The glycine cleavage system H protein from Bacteroidota confronts an antibody with a chemically mixed site. Nonpolar side chains lie among carboxylates, a lysine and exposed backbone, so a binder must cover greasy surface while giving partners to the polar groups it shields from water.

Target sequence: MKYSKEHTWVTIEGDTATVGISHFAQQQLGDIVYVDVESVGTTLAQDAIFGTIEAIKTVSDLFMPIAGEVVAFNEELLQHPEKVNKHPYTEGWIIKIKPTQPQEYDLLLSEEEYNELYAQV

Starting antibody Fv: VH: QVQLVQSGAEVKKPGASVKVSCKASGYTFTDNIIHWVRQAPGQGLEWVGWIYPKSGNTFYAQKFRGRVTMTRDTSISTAYMELSRLRSDDTAVYYCARTGGSGFLSDGSLDPWGRGTLVTVSS VL: QAVLTQPPSVSGAPGQRVTISCTGSSSNIGAGEDVHWYQQLPGTAPKLLIYEDNKRASGVPDRFSGSKSGTSASLAITGLQAEDEADYYCQSFDSSLKADVFGGGTQLTVL

Here is the predicted structure of the unmutated complex.
């Protein structure tokens, strides 16, 4: 698992990658009430906006950790957006993509590098 | 430069409604939450709620639920706050303010503020 | 009653240092929520001074500073000037109320 500086995580299995937001990010947002992804079927560059996430405290854009075609949205989040708070790395995944620039993954932050920068509370 | 321009002062009778407008310029209107905050004469700041212009979703302070409605028109970059069943203790200056910062870790601050709209409720 | 407690008034002479406290609880400042500070000059809208506890907004002189510890925050003003005479408000988020909250305000008088 690797992380972008915009707080998205990514895991790659075969030709498909899964994307969500970090535990740090969901803590900063607070209680999540809405996740909006209209980018399914599009190809987006690294750092492009793929959706938005709304919480009681604030809202944020969601950024691509690596370039890829967005092939799925986690539709469980339409009824249960709190899964992003409770299980950000498992049930709280947001999109699945087919990477178009897989070399970008190698340049992302490791878990240790990310936690050294942001896991202070 | 980022600006929030509010509608002019209003005088209302108890039981009426008021709709205050807040026109944004100098940034992409749908990028940031708009907050509404009021200040009764000689009193402190009281948070009313917020609207996210992209989705139209709102959150209201408990005190105002059932009486306040926040809306927006993205085609003219304008947010609105409507307060119904007015009473004399609703007399206040009503401010709109933009949430500061951008990107994922928005700072939750309010910058800039509109100049305020005085709403006077008198019998 | 304001959720965040500020002293109603503070005074100081030109050139002095004054502090304004903002006391919250475990559901706001004590939960690690950020504190922001606003200056309101008479007859004007509030203006952002300090955001995220200790960061100065653009154009704010470095004689204004903020800090946070435990359930409380503090605004410090050094080199006090006549134009600093204003009302000052702290702001945070309260998870119990699910709302933004303000302090009751502090009137600063420059003597």
């Amino acid at each position: 698992m690797k992380y972008s500086k915009e707080h998205t995580w990514v895991t790659i299995e075969g030709d498909t990658a899964t994307v969500g937001i970090s535990h740090f990010a969901q803590q900063q947002l607070g209680d999540i009430v809405y996740v909006d992804v209209e980018s399914v079927g599009t190809t987006l560059a690294q750092d492009a906006i793929f959706g938005t996430i709304e919480a009681i405290k604030t809202v944020s854009d969601l950024f691509m950790p690596i370039a890829g075609e967005v092939v799925a949205f986690n539709e469980e989040l339409l009824q249960h957006p709190e899964k992003v708070n409770k299980h950000p790395y498992t049930e709280g995944w947001i999109i699945k993509i087919k990477p178009t620039q897989p070399q970008e993954y190698d340049l992302l932050l490791s878990e240790e590098e990310y936690n050294e920068l942001y896991a202070q509370v | 430069q980022v600006q929030l321009v509010q509608s002019g002062a209003e005088v209302k009778k108890p039981g009426a409604s008021v709709k205050v407008s807040c026109k944004a310029s100098g940034y992409t209107f749908t990028d940031n939450i708009i907050h509404w905050v009021r200040q009764a004469p000689g009193q402190g700041l009281e948070w009313v709620g917020w609207i996210y212009p992209k989705s139209g979703n709102t959150f209201y302070a408990q005190k105002f639920r059932g009486r306040v409605t926040m809306t927006r028109d993205t085609s003219i970059s304008t947010a609105y706050m409507e307060l119904s069943r007015l009473r004399s203790d609703d007399t206040a200056v009503y401010y709109c303010a933009r949430t500061g910062g951008s990107g994922f870790l928005s700072d939750g601050s309010l910058d800039p503020w509109g100049r305020g709209t005085l709403v006077t409720v008198s019998s | 009653q304001a959720v965040l407690t500020q002293p109603p008034s503070v005074s100081g002479a030109p050139g002095q240092r004054v502090t304004i406290s903002c006391t919250g609880s475990s559901s706001n400042i004590g939960a690690g929520e950020d504190v922001h500070w606003y200056q309101q000059l008479p007859g004007t809208a509030p203006k952002l001074l300090i955001y995220e506890d200790n960061k100065r907004a653009s154009g704010v002189p470095d004689r204004f500073s903020g800090s946070k510890s435990g359930t409380s925050a503090s605004l410090a003003i050094t080199g006090l000037q006549a134009e600093d005479e204003a009302d000052y408000y702290c702001q945070s988020f309260d998870s119990s109320l699910k709302a933004d909250v303000f302090g009751g305000g502090t009137q600063l008088t420059v003597l």

Residues were numbered sequentially along each chain. All structures and binding changes came from computational prediction, not from experiment. Each candidate was built on and compared with the reference, the best design at that point.

## Candidate 1

Editing heavy-chain isoleucine 33 to phenylalanine and serine 55 to threonine greatly reduced predicted binding. Ile33 had rested against target Thr58 and Val59, and Ser55 had hydrogen-bonded to target Glu54. Added bulk may have crowded this strand, but the candidate could not be placed reliably, and neither edit was kept.

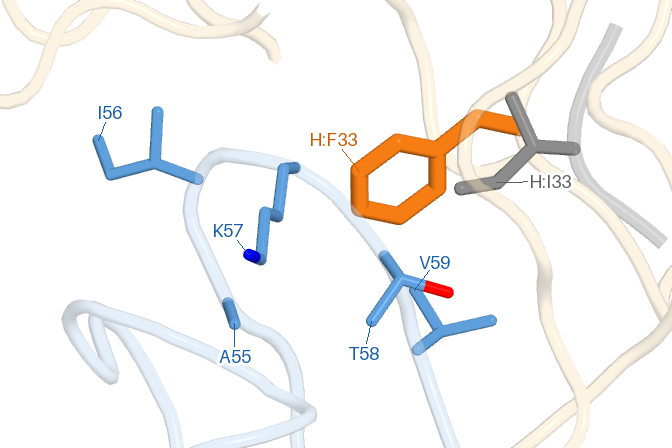
Heavy-chain isoleucine 33 (gray) to phenylalanine (orange), with target Ala55 through Val59 (blue). Here and below, any dashes link polar atoms that lie close in one sampled model; the text counts only contacts that most of the models share.

## Candidate 2

Heavy-chain tyrosine 52 to arginine, serine 55 to asparagine and asparagine 57 to lysine made the modelled interaction much weaker. The original residues had all engaged target Glu54, with Tyr52 also touching target Val59. Positive charge near a carboxylate apparently could not replace that fitted arrangement, although the new contacts were uncertain.

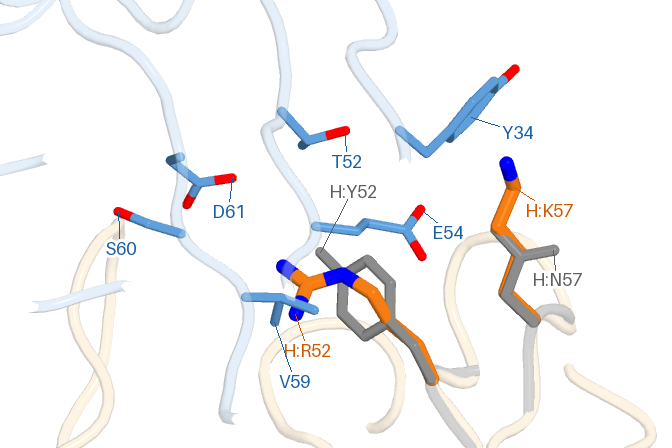
Heavy-chain tyrosine 52 to arginine and asparagine 57 to lysine, overlaid on the reference pose near target Glu54 and Val59.

## Candidate 3

Light-chain phenylalanine 93 to methionine and lysine 98 to threonine were predicted to destabilize the complex severely. Both original side chains had lain against target Ile56, and Phe93 also against target Lys57. No dependable pose emerged, so lost nonpolar cover over this loop remained only a possible cause.

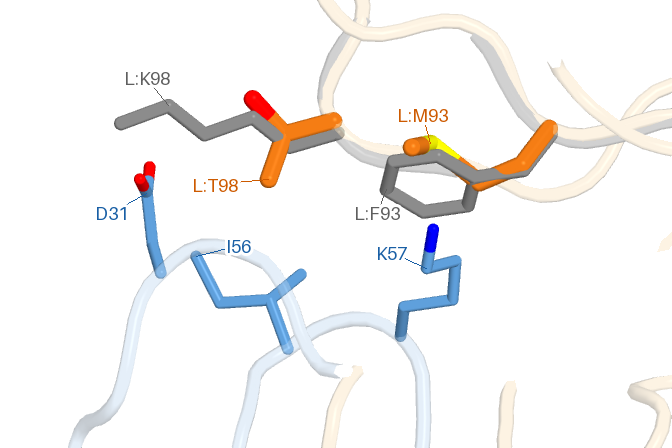
Light-chain phenylalanine 93 to methionine and lysine 98 to threonine, overlaid on the reference pose near target Asp31, Ile56 and Lys57.

## Candidate 4

With heavy-chain tyrosine 52 to arginine, serine 55 to asparagine and serine 106 to phenylalanine, predicted binding was reduced. The edits removed the ring beside target Glu54 and Val59 and the serines hydrogen-bonded to target Glu54 and Thr58. The model was too uncertain to show what replaced those contacts.

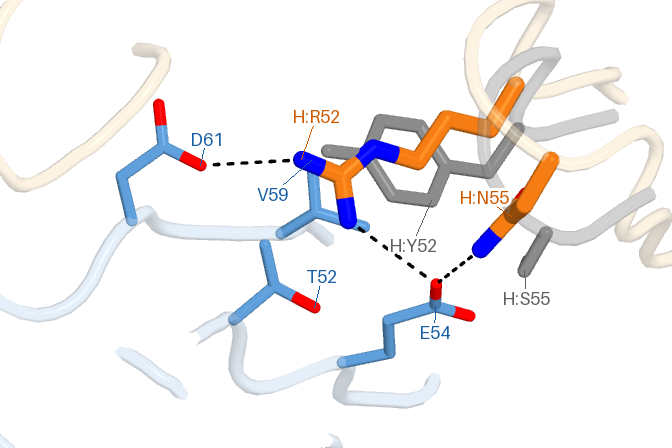
Heavy-chain tyrosine 52 to arginine and serine 55 to asparagine, near target Thr52, Glu54 and Val59.

## Candidate 5

Heavy-chain leucine 105 to phenylalanine left predicted binding essentially unchanged. The ring kept leucine's contacts with target Phe24 and Gln28 and also reached target His7. The position seemed to accept a larger nonpolar group without benefit, and the starting design remained the reference.

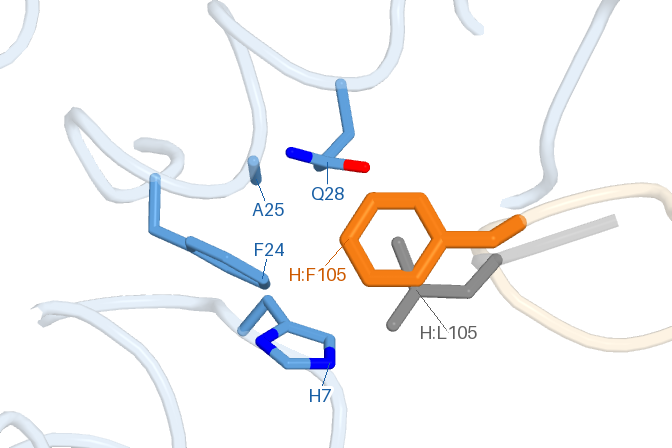
Heavy-chain leucine 105 to phenylalanine, near target His7, Phe24 and Gln28.

## Candidate 6

Light-chain aspartate 100 to histidine was predicted to stabilize the complex. Aspartate had made no persistent contact, whereas histidine hydrogen-bonded to the backbone of target Lys57. Unlike a carboxylate, histidine can donate a hydrogen bond, which may explain the gain. Elsewhere, heavy-chain Leu105 traded target Phe24 for Leu29, and heavy-chain Phe104 lost target Ile21. This candidate became the reference.

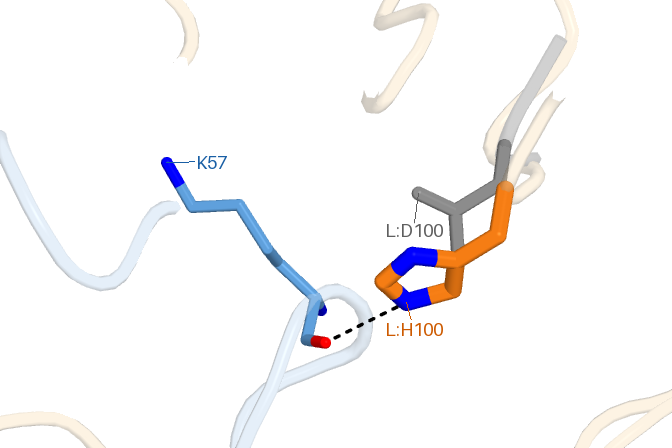
Light-chain aspartate 100 to histidine, beside target Lys57.

## Candidate 7

After heavy-chain isoleucine 33 to leucine and serine 106 to proline, the modelled interaction was about as strong as before. Leucine preserved contact with target Thr58 and Val59. Proline, lacking a hydroxyl and an amide hydrogen, lost serine's hydrogen bonds to those residues and only grazed the strand. Either those bonds mattered little or leucine offset their loss. Neither edit was carried forward.

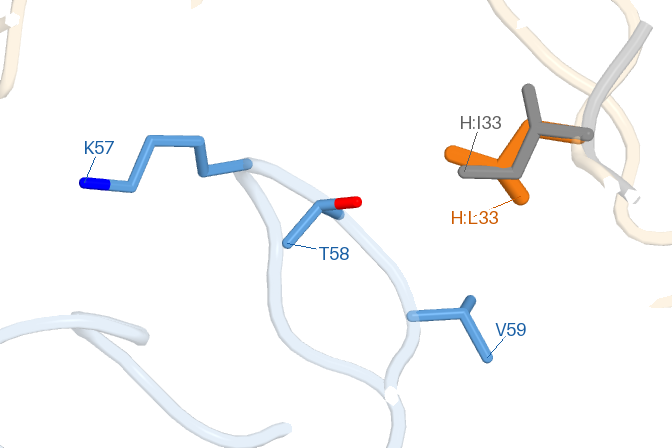
Heavy-chain isoleucine 33 to leucine, near target Lys57, Thr58 and Val59.

## Candidate 8

Heavy-chain tyrosine 52 to arginine with light-chain glutamate 33 to tyrosine sharply reduced predicted binding. The edits removed the ring against target Glu54 and Val59 and the carboxylate salt-bridged to target Lys57. Either loss could have contributed, and no trustworthy pose was obtained.

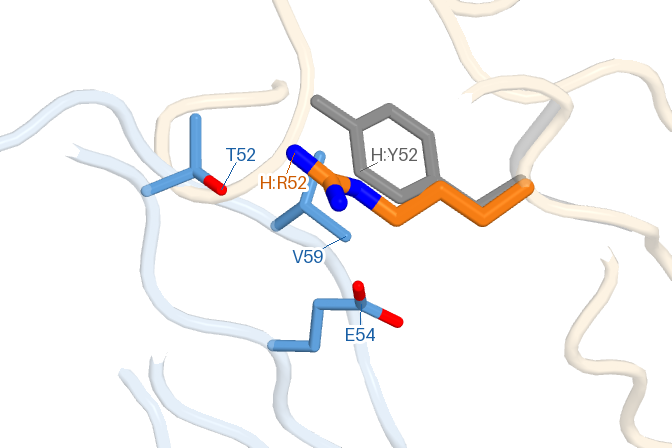
Heavy-chain tyrosine 52 to arginine, overlaid on the reference pose near target Thr52, Glu54 and Val59.

## Candidate 9

Heavy-chain phenylalanine 59 to tryptophan and light-chain phenylalanine 93 to tryptophan had little effect on predicted binding. Heavy-chain Trp59 kept target Ile56 but lost Val33, while light-chain Trp93 kept target Lys57 and added Ile56. Larger aromatic rings appeared to be tolerated around this loop, but the reference stood.

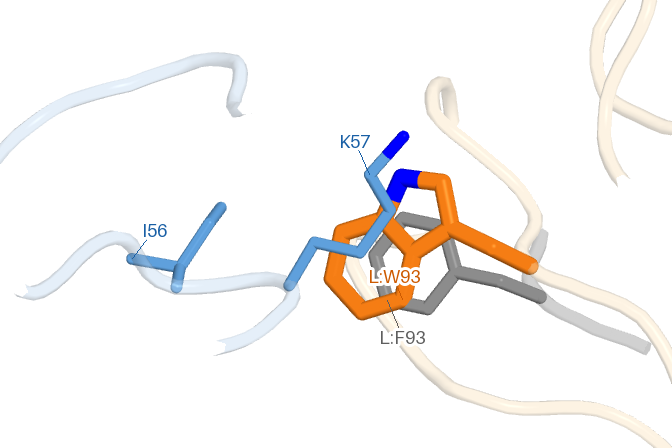
Light-chain phenylalanine 93 to tryptophan, beside target Ile56 and Lys57.

## Candidate 10

Heavy-chain tryptophan 50 to leucine and phenylalanine 104 to leucine weakened the modelled interaction. Leu50 could not reproduce the indole's hydrogen bond to the target Ile56 backbone. Leu104 still met target His7, Ala25 and Ser60 but no longer reached Leu29. New hydrogen bonds, from its backbone to target Ser60 and from heavy-chain Tyr52 to the target Ala55 backbone, apparently did not compensate.

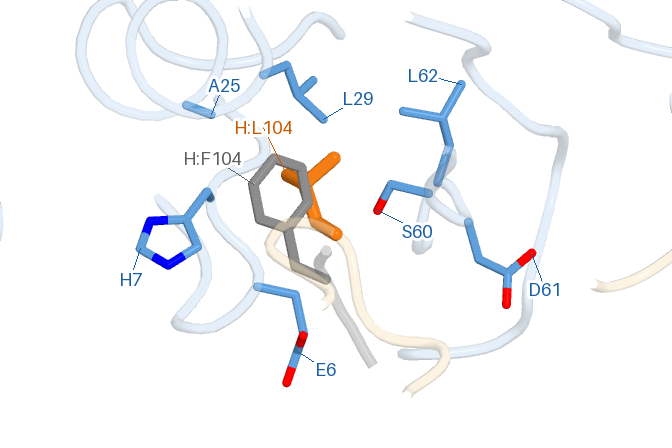
Heavy-chain phenylalanine 104 to leucine, among target His7, Ala25, Leu29 and Ser60.

## Candidate 11

Heavy-chain tyrosine 52 to arginine and leucine 105 to phenylalanine were predicted to destabilize the complex. The contacts did not explain this: Arg52 formed salt bridges with target Asp36 and Glu54 and a hydrogen bond to target Thr52, while Phe105 added target His7, Phe24 and Ala25. Since Phe105 alone had been neutral on the starting design, arginine was the likelier cause, perhaps through the cost of burying its charge.

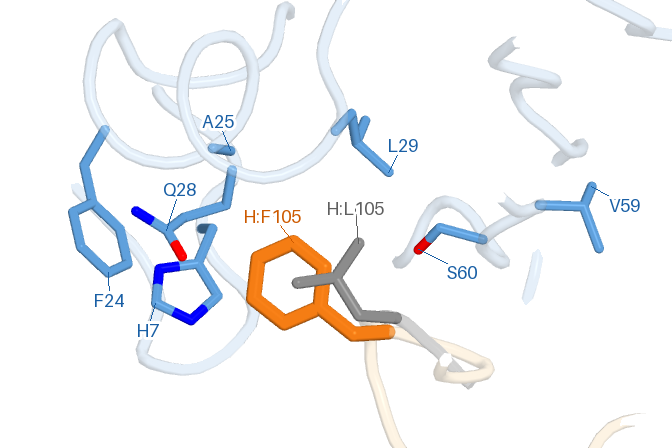
Heavy-chain leucine 105 to phenylalanine, among target His7, Phe24, Ala25, Gln28 and Leu29.

## Candidate 12

Heavy-chain serine 102 to threonine and glycine 108 to aspartate improved predicted binding. Neither original residue had touched the target consistently. Thr102 still did not, and Asp108 only brushed target Lys57 and Thr58, but heavy-chain Gly103 gained a main-chain hydrogen bond with the target Asp61 backbone. A better-shaped CDR-H3 loop or attraction to the lysine may have helped. Both edits were kept.

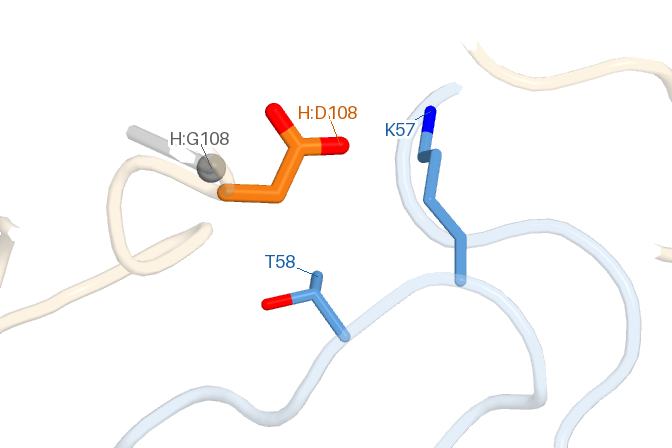
Heavy-chain glycine 108 to aspartate, near target Lys57 and Thr58.

## Candidate 13

With heavy-chain isoleucine 33 to leucine and glycine 100 to alanine, the modelled interaction grew stronger. Leu33 met target Thr58 and Val59 as isoleucine had, and Ala100, like glycine, made no lasting contact. Heavy-chain Lys54 lost a salt bridge to target Asp36, and heavy-chain Ser106 lost backbone hydrogen bonds to target Thr58 and Val59. The contacts thus offered no explanation, though alanine may have stiffened CDR-H3. Both edits entered the reference.

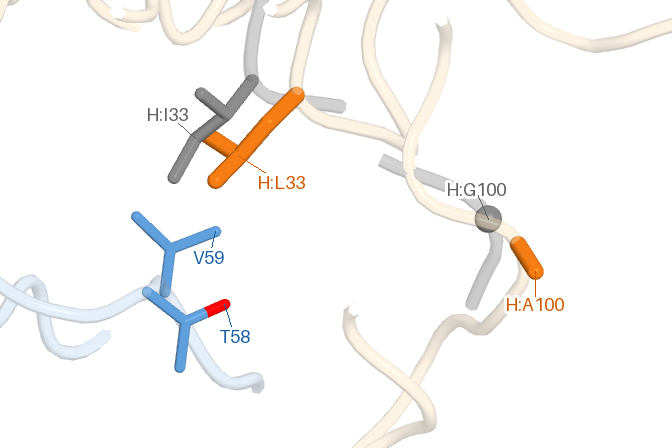
Heavy-chain isoleucine 33 to leucine and glycine 100 to alanine, with target Thr58 and Val59.

## Candidate 14

Heavy-chain phenylalanine 104 to lysine reduced predicted binding. The ring had nestled among target His7, Ala25, Leu29, Ser60 and Phe63, whereas lysine instead formed a salt bridge with target Glu6. Contacts with target Val33 and Lys57 also loosened elsewhere. This single edit suggested that filling the largely nonpolar pocket was worth more than a nearby charge pair.

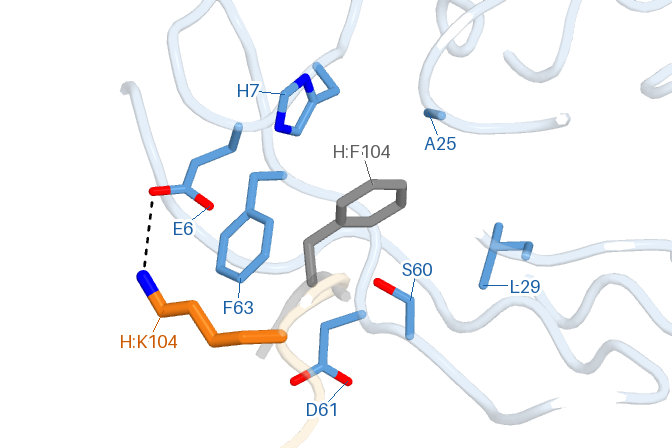
Heavy-chain phenylalanine 104 to lysine, among target Glu6, His7, Ala25, Leu29 and Phe63.

## Candidate 15

Heavy-chain asparagine 32 to histidine, phenylalanine 59 to tryptophan and serine 106 to glycine were together predicted to stabilize the complex. Trp59 stayed against target Ile56 and lost target Val33, while the other edited positions had no persistent contact before or after. The contacts did not account for the gain, and no edit could be credited alone. All three were kept.

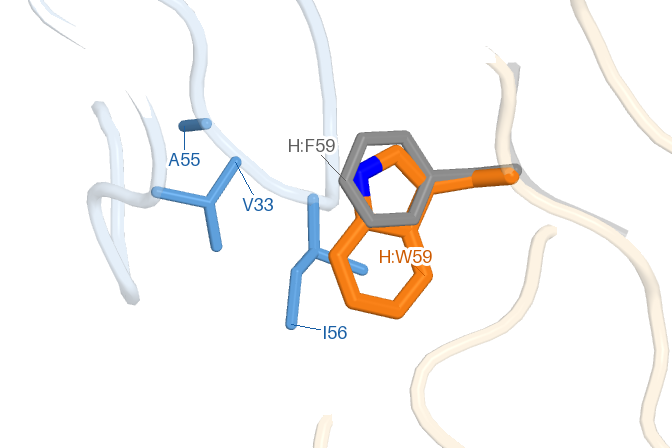
Heavy-chain phenylalanine 59 to tryptophan, near target Val33, Ala55 and Ile56.

## The resulting design

Candidate 15 was the best design overall, with predicted binding greatly improved over the start. It carried light-chain His100 and heavy-chain His32, Leu33, Trp59, Ala100, Thr102, Gly106 and Asp108.

Final sequence: VH: QVQLVQSGAEVKKPGASVKVSCKASGYTFTDHLIHWVRQAPGQGLEWVGWIYPKSGNTWYAQKFRGRVTMTRDTSISTAYMELSRLRSDDTAVYYCARTAGTGFLGDDSLDPWGRGTLVTVSS VL: QAVLTQPPSVSGAPGQRVTISCTGSSSNIGAGEDVHWYQQLPGTAPKLLIYEDNKRASGVPDRFSGSKSGTSASLAITGLQAEDEADYYCQSFDSSLKAHVFGGGTQLTVL

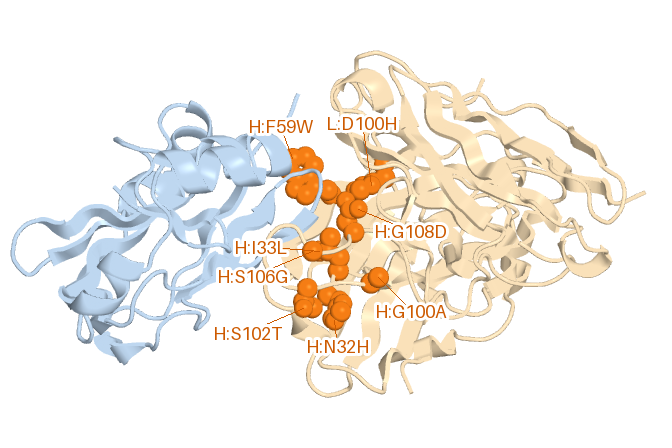
The final complex, with the target pale blue, the binder pale orange and side chains that differ from the start as orange spheres.

## What the predictions favored

The predictions favored phenylalanine at heavy-chain 104, in the pocket around target His7, Ala25, Leu29 and Phe63, with leucine or phenylalanine beside it at 105. Along the target strand, they favored heavy-chain Tyr52, Ser55 and Asn57 as neutral partners for target Glu54, and an aliphatic residue at heavy-chain 33 against target Thr58 and Val59.

The target's Ile56 and Lys57 loop suited aromatic cover from heavy-chain 50 and 59 and light-chain 93, along with backbone hydrogen bonds from heavy-chain Trp50 and light-chain His100. Light-chain Glu33 and Lys98 supplied salt bridges to target Lys57 and Asp31, respectively. CDR-H3 positions with little direct contact also appeared worth varying, although their edits helped only as parts of combinations that were never separated.

The predictions argued against lysine at heavy-chain 104. Less directly, because the edits came in groups, they also argued against arginine at heavy-chain 52, a bulky ring at heavy-chain 33 and replacing interface aromatics with aliphatic side chains. Exchanging a well-seated ring for a new salt bridge never improved predicted binding.